A helical surface that sets carboxylates beside exposed hydrophobic side chains poses a double problem: a binder has to cover the nonpolar groups without leaving the charged ones stripped of water and short of partners. The target here, a trigger factor C-terminal domain-containing protein from Candidatus Saccharibacteria, presented such a surface to a nanobody.

The target sequence, possibly a single domain of the protein, was: MVEDETRTVSAGAQTASFEEPDLTGLTQDQLIDLFVNNLVEEKGQNISETEKQQIADDLKDAVMTEILMSLPDYLVNKINDSFENGTASEEMIESVVEESGIDASKIAEKVMIKFRDDYLNNKEEM

The starting nanobody was: EVQLVESGGGLVQPGRSLTLSCAASGFIVLLYAMGWYRQAPGKQRELVALIRRGRTNYADSVKGRFTISRDNAKNSIYLQMNSLRPEDTALYYCAKGVERDYSPSPTEFDYWGQGTQVTVSS

Folding the sequences together gives this model.
């Protein structure tokens, strides 16, 4: 099940969502983009779209880092092997995270809350 | 097995630009501090740029001219070198940090590439 601001956003959601007249759901990356946009507006900063995108990219990296650091070693080794063999892809990494049973949405939420607190209390870039 | 393969070095005129690449295998680049070092003849190896997650650090001599970046899908890091000067001439090395996602005060790196030569000359 997926939950978001206009639809649903949820960790571990596995909808066979096919393009229909159906509204597009927000991916985790799209939620992070909205989160950063709102955060920049909340702090009142005048920054370019490029700078805003860099902040969003940094948060996406932080979320992925925490998810990957939560994986058991044998699954990390699968990812390592895929880079060594040139077979790595976003889909492959997503399937490894799903295989792990980790609640990626909960991890992402914790990372994003910490990021928000740091951003609003810090005048330097993240 | 950990491997780091640098490329992109060459001979360029002062004021020009180069992009160095470092392709990594055997580990996930995102999870480690990664760095670019350089060594000129007769000098000690020096840290040029460091990246960990979304944080970067630069040597004073290259700030504003060099940019380190990471491409997670390609498991690679890059060094964009602009406004090159003769003093930037060196062998440039990619390096992998020892501990995941840490910023050791000293430069604690356990794997190094072979290096790629950058020569800035008229």
């Amino acid at each position: 099940m997926v939950e978001d601001e206009t639809r649903t956003v949820s960790a571990g959601a596995q909808t066979a969502s096919f393009e229909e007249p159906d509204l597009t759901g927000l991916t985790q990356d799209q939620l992070i983009d909205l989160f950063v946009n709102n955060l920049v507006e909340e702090k009142g900063q005048n920054i370019s779209e490029t700078e805003k995108q860099q902040i969003a990219d940094d948060l996406k990296d932080a979320v992925m880092t925490e998810i990957l650091m939560s994986l058991p070693d044998y699954l990390v080794n699968k990812i390592n092997d895929s880079f060594e063999n040139g077979t790595a892809s976003e889909e492959m990494i997503e399937s490894v995270v799903e295989e792990s049973g980790i609640d990626a949405s909960k991890i992402a939420e914790k990372v994003m809350i910490k990021f928000r607190d740091d951003y609003l209390n810090n005048k330097e870039e993240m | 097995e950990v491997q780091l393969v640098e490329s992109g070095g060459g001979l360029v005129q002062p004021g020009r630009s180069l992009t160095l690449s470092c392709a990594a295998s055997g580990f996930i680049v995102l999870l480690y501090a990664m760095g670019w070092y350089r060594q000129a003849p007769g000098k000690q190896r020096e840290l040029v740029a460091l990246i960990r997650r979304g944080r970067t650090n630069y040597a004073d001599s290259v700030k504003g001219r060099f940019t380190i970046s990471r491409d997670n899908a390609k498991n690679s890091i890059y060094l964009q070198m602009n406004s090159l000067r003769p003093e930037d001439t060196a062998l440039y090395y990619c390096a992998k940090g020892v501990e995941r996602d840490y910023s050791p005060s000293p430069t604690e790196f356990d794997y190094w590439g072979q290096g790629t030569q950058v020569t800035v000359s008229s």

All structures and binding changes came from computational modelling of the interface, and none was measured. Numbering ran sequentially along each chain, without an antibody scheme.

At the start, the binder's CDR1 loop laid Ile28 against target Leu68, Ile79 and Phe83, Leu30 against target Asp61, Met64 and Thr65, and Leu31 against target Thr65, Leu68 and Met69. In CDR2, Arg53 met target Thr65. From the framework, Arg70 formed a salt bridge and Asn72 a hydrogen bond with target Asp61, while Ser25 and Asn75 touched target Glu84 and Phe83, respectively. Each step placed mutations in the template, meaning the best binder design so far.

Step 1 compared p.Leu30Ile, p.Gly97Ala, p.Arg100Leu and p.Ser105Asp, together, with the template: predicted binding was far weaker. Leu30 had rested on the target helix, whereas among the CDR3 positions only Arg100 had even grazed the target, at Met69. The variant could not be placed reliably. Isoleucine branches nearer the backbone than leucine and may have fitted less well, but its effect was not isolated.

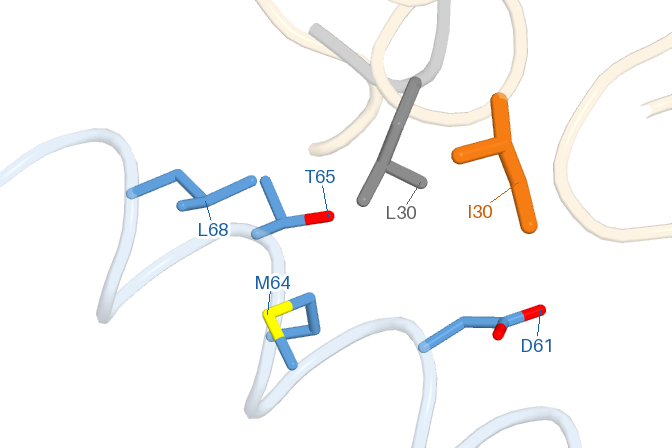
The p.Leu30Ile site, with the old side chain gray, the new one orange, and target Asp61, Met64, Thr65 and Leu68 blue. In every panel, a dashed line is a polar contact in that particular model; the text counts only contacts that most of the models share.

When p.Leu30Ser and p.Arg100Leu were introduced in step 2, the modelled complex was much weaker. No dependable binding geometry emerged. Serine is too short and polar to cover target Met64 as leucine had, which suggested a loss of hydrophobic packing, although the CDR3 mutation could have contributed.

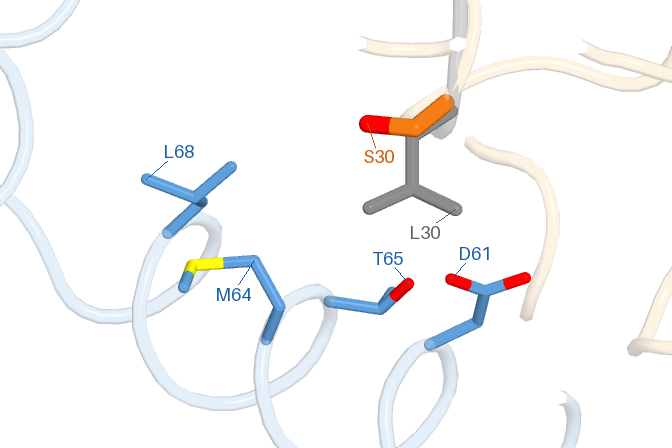
Mutation p.Leu30Ser, laid onto the template's pose beside target Asp61, Met64, Thr65 and Leu68.

In the step 3 variant, carrying p.Arg53Tyr and p.Gly54His, the predicted interaction was greatly weakened. Arg53 had leaned on target Thr65, and Gly54 had brushed target Asp58. The new contacts were uncertain, but the pair removed a positive charge near an acidic helix and added rings where there may have been little room.

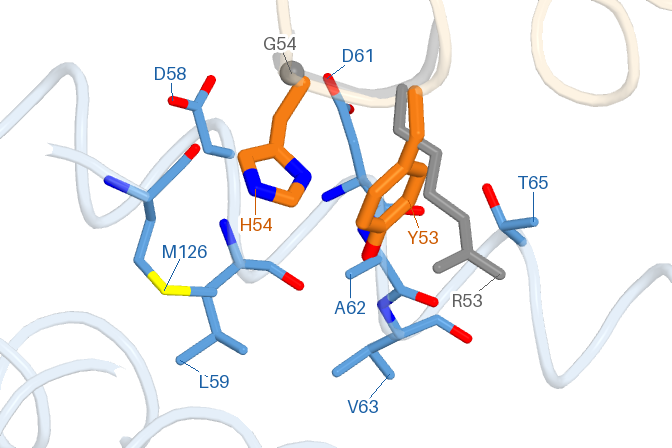
Mutations p.Arg53Tyr and p.Gly54His, overlaid on the template's pose near target Asp58, Asp61, Ala62 and Thr65.

With p.Leu30Gln and p.Arg55Tyr in step 4, computed binding weakened sharply. Glutamine put a polar amide where leucine had met target Met64, and tyrosine replaced an arginine that had only skimmed target Met126. Without a trustworthy structure, lost packing could not be distinguished from lost charge.

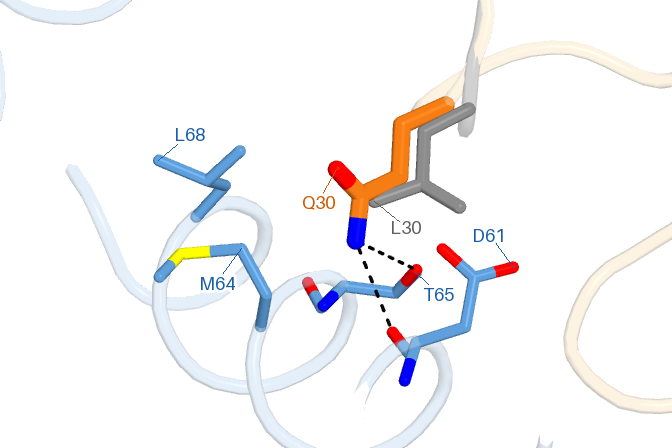
Mutation p.Leu30Gln beside target Asp61, Met64, Thr65 and Leu68.

In step 5, p.Leu30Tyr and p.Arg53Leu, placed in the template, seemed highly unfavorable to predicted binding. Both original residues had touched target Thr65, and the variant found no convincing orientation. Tyrosine may have been too bulky for the leucine's place, while leucine at position 53 offered no charge to the nearby carboxylates.

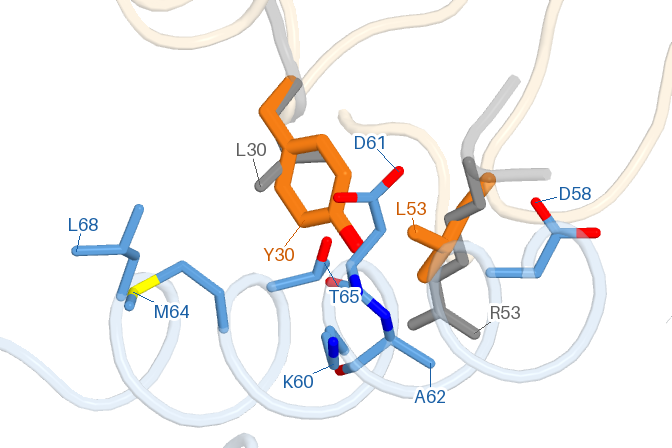
Mutations p.Leu30Tyr and p.Arg53Leu, superimposed on the template's pose with target Asp58, Asp61, Met64 and Thr65.

Step 6 set p.Phe27Leu with p.Asp101Gln against the template: predicted binding was weaker. Phe27 had made only glancing contact with target Asn80, and Asp101 had no lasting partner. These contacts did not explain the result, and the variant's own placement was uncertain.

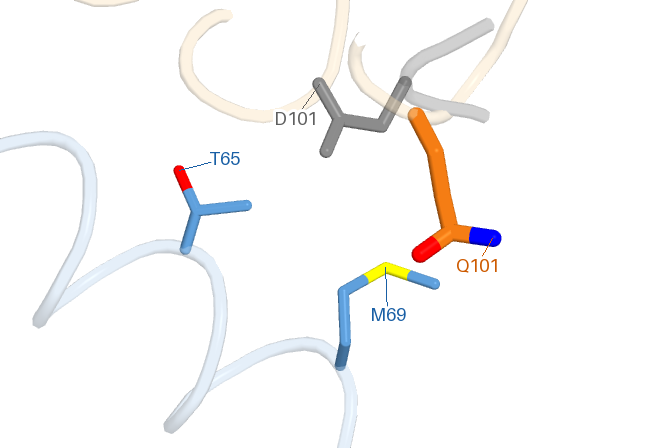
Mutation p.Asp101Gln, shown with target Thr65 and Met69.

When step 7 introduced p.Phe27Ser and p.Arg55Tyr, the computed complex was far weaker. The original residues had scarcely reached target Asn80 and Met126, and their replacements could not be located reliably. A phenylalanine at the start of CDR1 often supports the loop from within, so an indirect effect on loop shape was plausible.

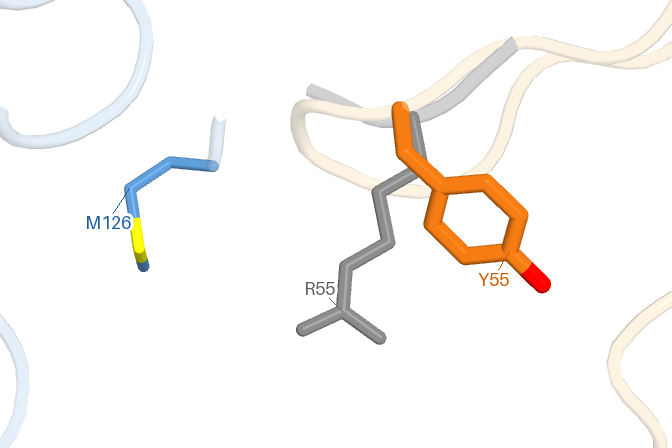
Mutation p.Arg55Tyr, laid onto the template's pose near target Met126.

In the p.Arg100Pro and p.Tyr102Gly variant of step 8, the modelled interaction was strengthened. Arg100 had grazed target Met69 and Tyr102 had no steady partner; neither new residue held a persistent contact. The contacts therefore offered no explanation, though proline restricts a backbone and glycine frees it, so CDR3 may have settled differently. This variant became the template.

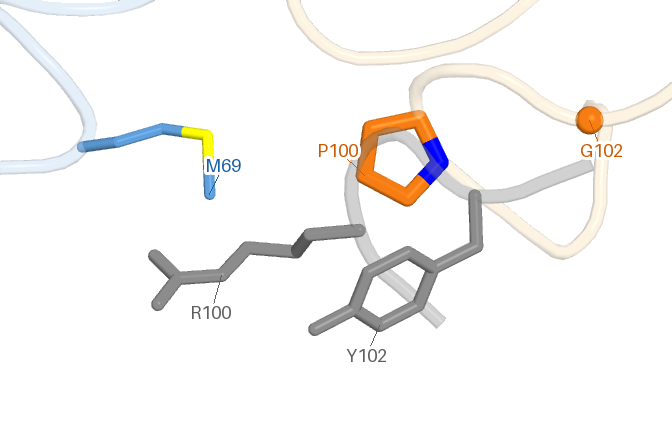
Mutations p.Arg100Pro and p.Tyr102Gly, shown with target Met69.

With p.Phe27Asn and p.Arg55Lys in step 9, predicted binding weakened greatly. Phe27 had lightly touched target Asn80, and Arg55 target Glu125; the variant had no reliable placement. Because lysine kept the positive charge, a change in net charge could not be the cause. The missing aromatic ring or guanidinium group might have been.

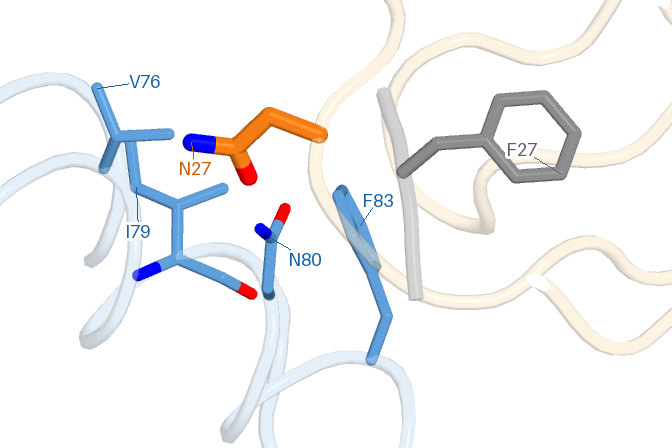
Mutation p.Phe27Asn, overlaid on the template's pose beside target Val76, Ile79, Asn80 and Phe83.

Step 10 combined p.Phe27Leu, p.Ile28Asn, p.Leu30Lys and p.Arg55Asn, which seemed strongly unfavorable to modelled binding. Ile28 had covered target Leu68 and Ile79, and Leu30 had lain against target Asp61 and Met64. Polar replacements would be costly to bury on this largely nonpolar patch, but with four mutations and no credible geometry, that remained an inference.

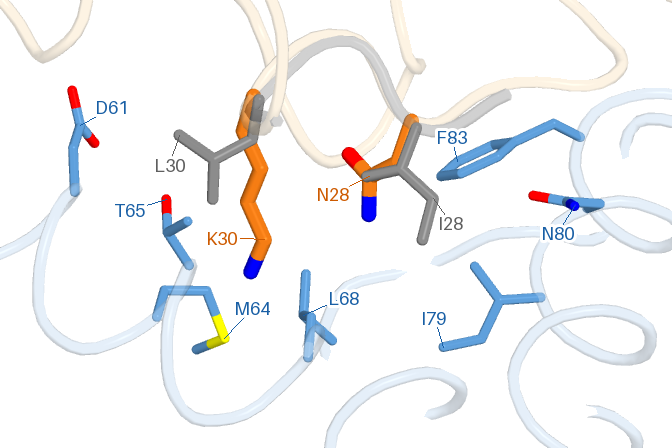
Mutations p.Ile28Asn and p.Leu30Lys, superimposed on the template's pose with target Asp61, Met64, Leu68 and Ile79.

Step 11 weighed p.Phe27Ser plus p.Gly54Tyr against the template: computed binding was much weaker. The backbone of binder Gly54 had been hydrogen-bonded to target Gln54. A large ring could have obstructed that close approach, although the variant's arrangement was unresolved and p.Phe27Ser had already appeared in another weakened design.

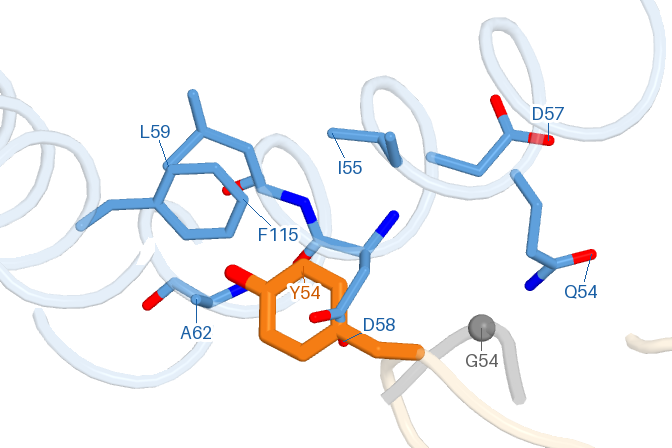
Mutation p.Gly54Tyr, laid onto the template's pose near target Gln54, Asp57 and Asp58.

When p.Gly26Tyr and p.Arg53Phe were introduced in step 12, the predicted complex was far weaker. Gly26 had just reached target Asn80, and Arg53 had brushed target Asp58 and Asp61. No clear new contacts could be assigned. Opposite charges attract even without tight packing, so losing the arginine may have mattered, as may the added bulk in CDR1.

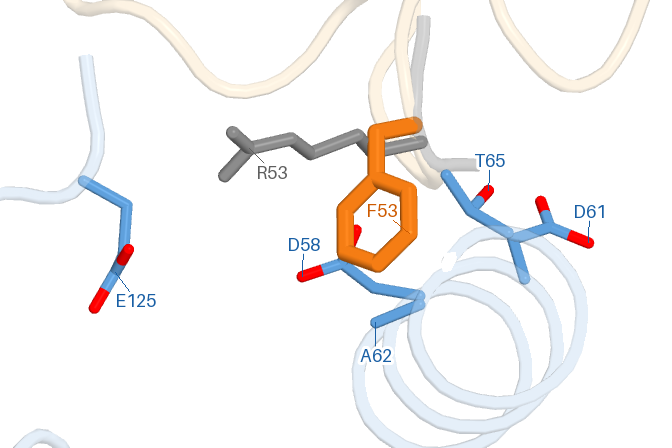
Mutation p.Arg53Phe, overlaid on the template's pose beside target Asp58, Asp61, Ala62 and Thr65.

In step 13, with p.Gly54Ser and p.Asp110Ile in the variant, the modelled interaction was greatly strengthened. Where glycine had offered a backbone hydrogen bond to target Gln54, Ser54 nestled against target Asp57 and Asp58. Its hydroxyl bonded to the target's Asp57 backbone and to Asp61, and its own backbone bonded to target Asp58 and Asp61. Binder Arg53 also gained a salt bridge with target Asp58 and packing against target Asp61 and Ala62.

Position 110 had no steady contact before or after, so better seating of CDR2 on the acidic helix was the likelier explanation, though removing a negative charge could also have helped. Both mutations passed into the new template.

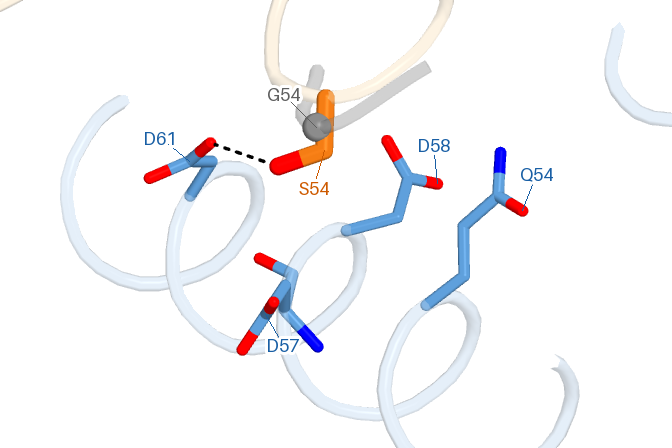
Mutation p.Gly54Ser among target Gln54, Asp57, Asp58 and Asp61.

With p.Leu31Ile and p.Arg53Leu in step 14, expected binding weakened sharply. Ile31 kept target Thr65 and Met69 but no longer reached Leu68. Leu53 still lay against target Asp61 and Ala62 but could not form the salt bridge to Asp58. The binder shifted, its Ser54 gaining a backbone hydrogen bond to target Gln54 and its Arg55 losing a salt bridge to target Glu125. Both packing and charge pairing appeared to have suffered.

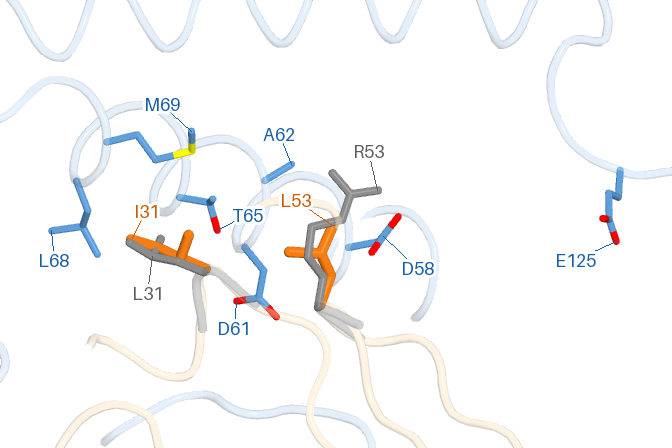
Mutations p.Arg53Leu and p.Leu31Ile with target Asp58, Asp61, Ala62, Thr65, Leu68 and Met69.

In step 15, p.Gly26Ala and p.Phe27Leu seemed very unfavorable to computed binding. The Gly26 backbone had been hydrogen-bonded to target Asn80, which Phe27 only grazed. The variant could not be positioned with confidence. A disturbed CDR1 conformation was one possible cause, consistent with the earlier variants that lacked Phe27.

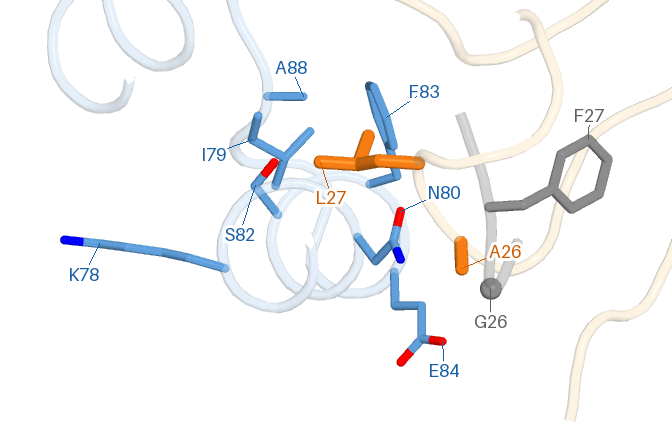
Mutations p.Phe27Leu and p.Gly26Ala, superimposed on the template's pose near target Ile79, Asn80, Phe83 and Glu84.

Step 16 compared p.Gly26Ser, p.Ser54Ala, p.Pro106Asp and p.Ile110Asp, together, with the template: predicted binding was stronger. Ser26 kept the backbone hydrogen bond to target Asn80 and added a hydrogen bond to target Glu84. Ala54 gave up the hydroxyl's bonds but stayed against target Asp57 and Asp58, its backbone bonding to target Gln54, Asp58 and Asp61. This suggested that a small side chain mattered more there than a hydroxyl. Positions 106 and 110 had no lasting contacts in either design. All four mutations were carried forward.

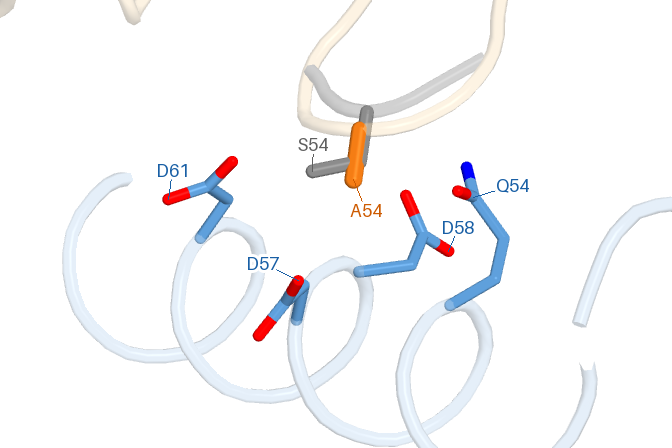
Mutation p.Ser54Ala among target Gln54, Asp57, Asp58 and Asp61.

When step 17 introduced p.Ser26Gly, p.Leu30Ile, p.Ala54Gly and p.Pro104Leu, the modelled complex was much weaker. Gly26 lost the hydrogen bonds to target Asn80 and Glu84. Gly54 kept backbone bonds to target Gln54 and Asp61 but let go of Asp57 and Asp58, and binder Arg53 lost its salt bridge to target Asp58 and its packing there and on Asp61. Ile30 retained leucine's partners, and position 104 remained out of steady contact, so the visible losses pointed toward the glycines without isolating either.

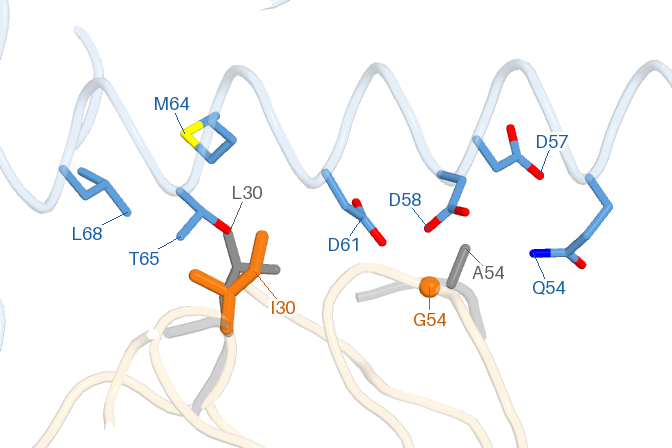
Mutations p.Ala54Gly and p.Leu30Ile with target Gln54, Asp57, Asp58, Asp61 and Met64.

In the p.Ile28Met and p.Arg55Asn variant of step 18, the predicted interaction was greatly weakened. Met28 kept target Leu68 and Ile79, reached Phe83 and Ile93, and made a backbone hydrogen bond to target Asn80. Asn55, however, lost all of arginine's contacts, including the salt bridge to target Asp58 and the hydrogen bond to the target's Glu125 backbone.

The binder also shifted. Its Ser26, Tyr32 and Arg53 gained contacts with target Glu84, Asn80 and Thr65, respectively, but Ser26 lost its backbone bond to target Asn80, and Leu31 left target Thr65 and Met69. The new contacts apparently did not repay the lost ones, and the template was kept.

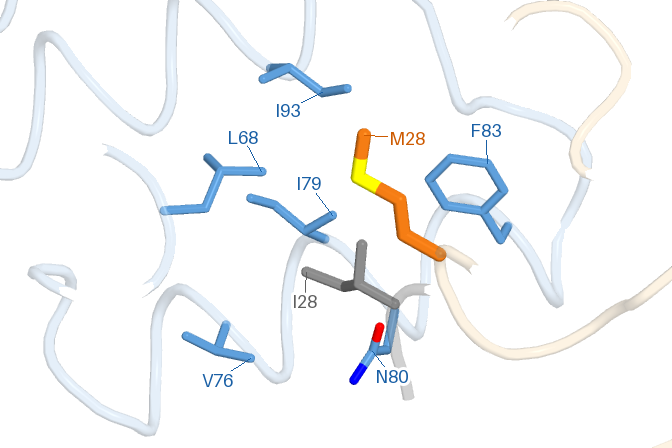
Mutation p.Ile28Met beside target Leu68, Ile79, Asn80, Phe83 and Ile93.

The best design in the series was therefore the step 16 variant, predicted to bind far better than the start and modelled with a confident interface. It carried p.Gly26Ser, p.Gly54Ala, p.Arg100Pro, p.Tyr102Gly and p.Pro106Asp, position 110 having returned to aspartate.

Its sequence was: EVQLVESGGGLVQPGRSLTLSCAASSFIVLLYAMGWYRQAPGKQRELVALIRRARTNYADSVKGRFTISRDNAKNSIYLQMNSLRPEDTALYYCAKGVEPDGSPSDTEFDYWGQGTQVTVSS

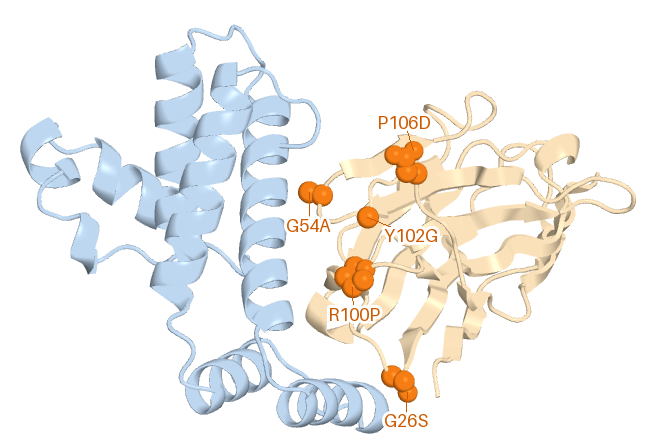
The whole final complex, with the target pale blue, the binder pale orange, and side chains that differ from the start as orange spheres.

The predictions favored a binder that met the nonpolar patch with aliphatic CDR1 side chains: Ile28 on target Leu68 and Ile79, Leu30 on target Asp61 and Met64, and Leu31 on target Thr65, Leu68 and Met69. At the edge, a small polar Ser26 bonded to target Asn80 and Glu84, while framework Ser25 and Asn75 rested on target Glu84 and Phe83.

Against the acidic stretch, they favored a small residue flanked by arginines. Alanine or serine at binder position 54 lay close enough for backbone hydrogen bonds, Arg53 and Arg55 paired with target Asp58, and framework Arg70 paired with target Asp61. CDR3 contributed little direct contact: in the final model Pro100 touched target Met69, and Asp101 sat near the like charge of target Glu66, a possible liability.

The predictions disfavored variants that replaced Phe27, altered the aliphatic residues at 28, 30 or 31, exchanged either CDR2 arginine, or gave position 54 a ring or returned it to glycine. Because every step combined mutations, these preferences were inferred from patterns across variants. Taken together, they favored keeping the hydrophobic face of CDR1 intact while seating a compact, positively charged CDR2 against the target's aspartates.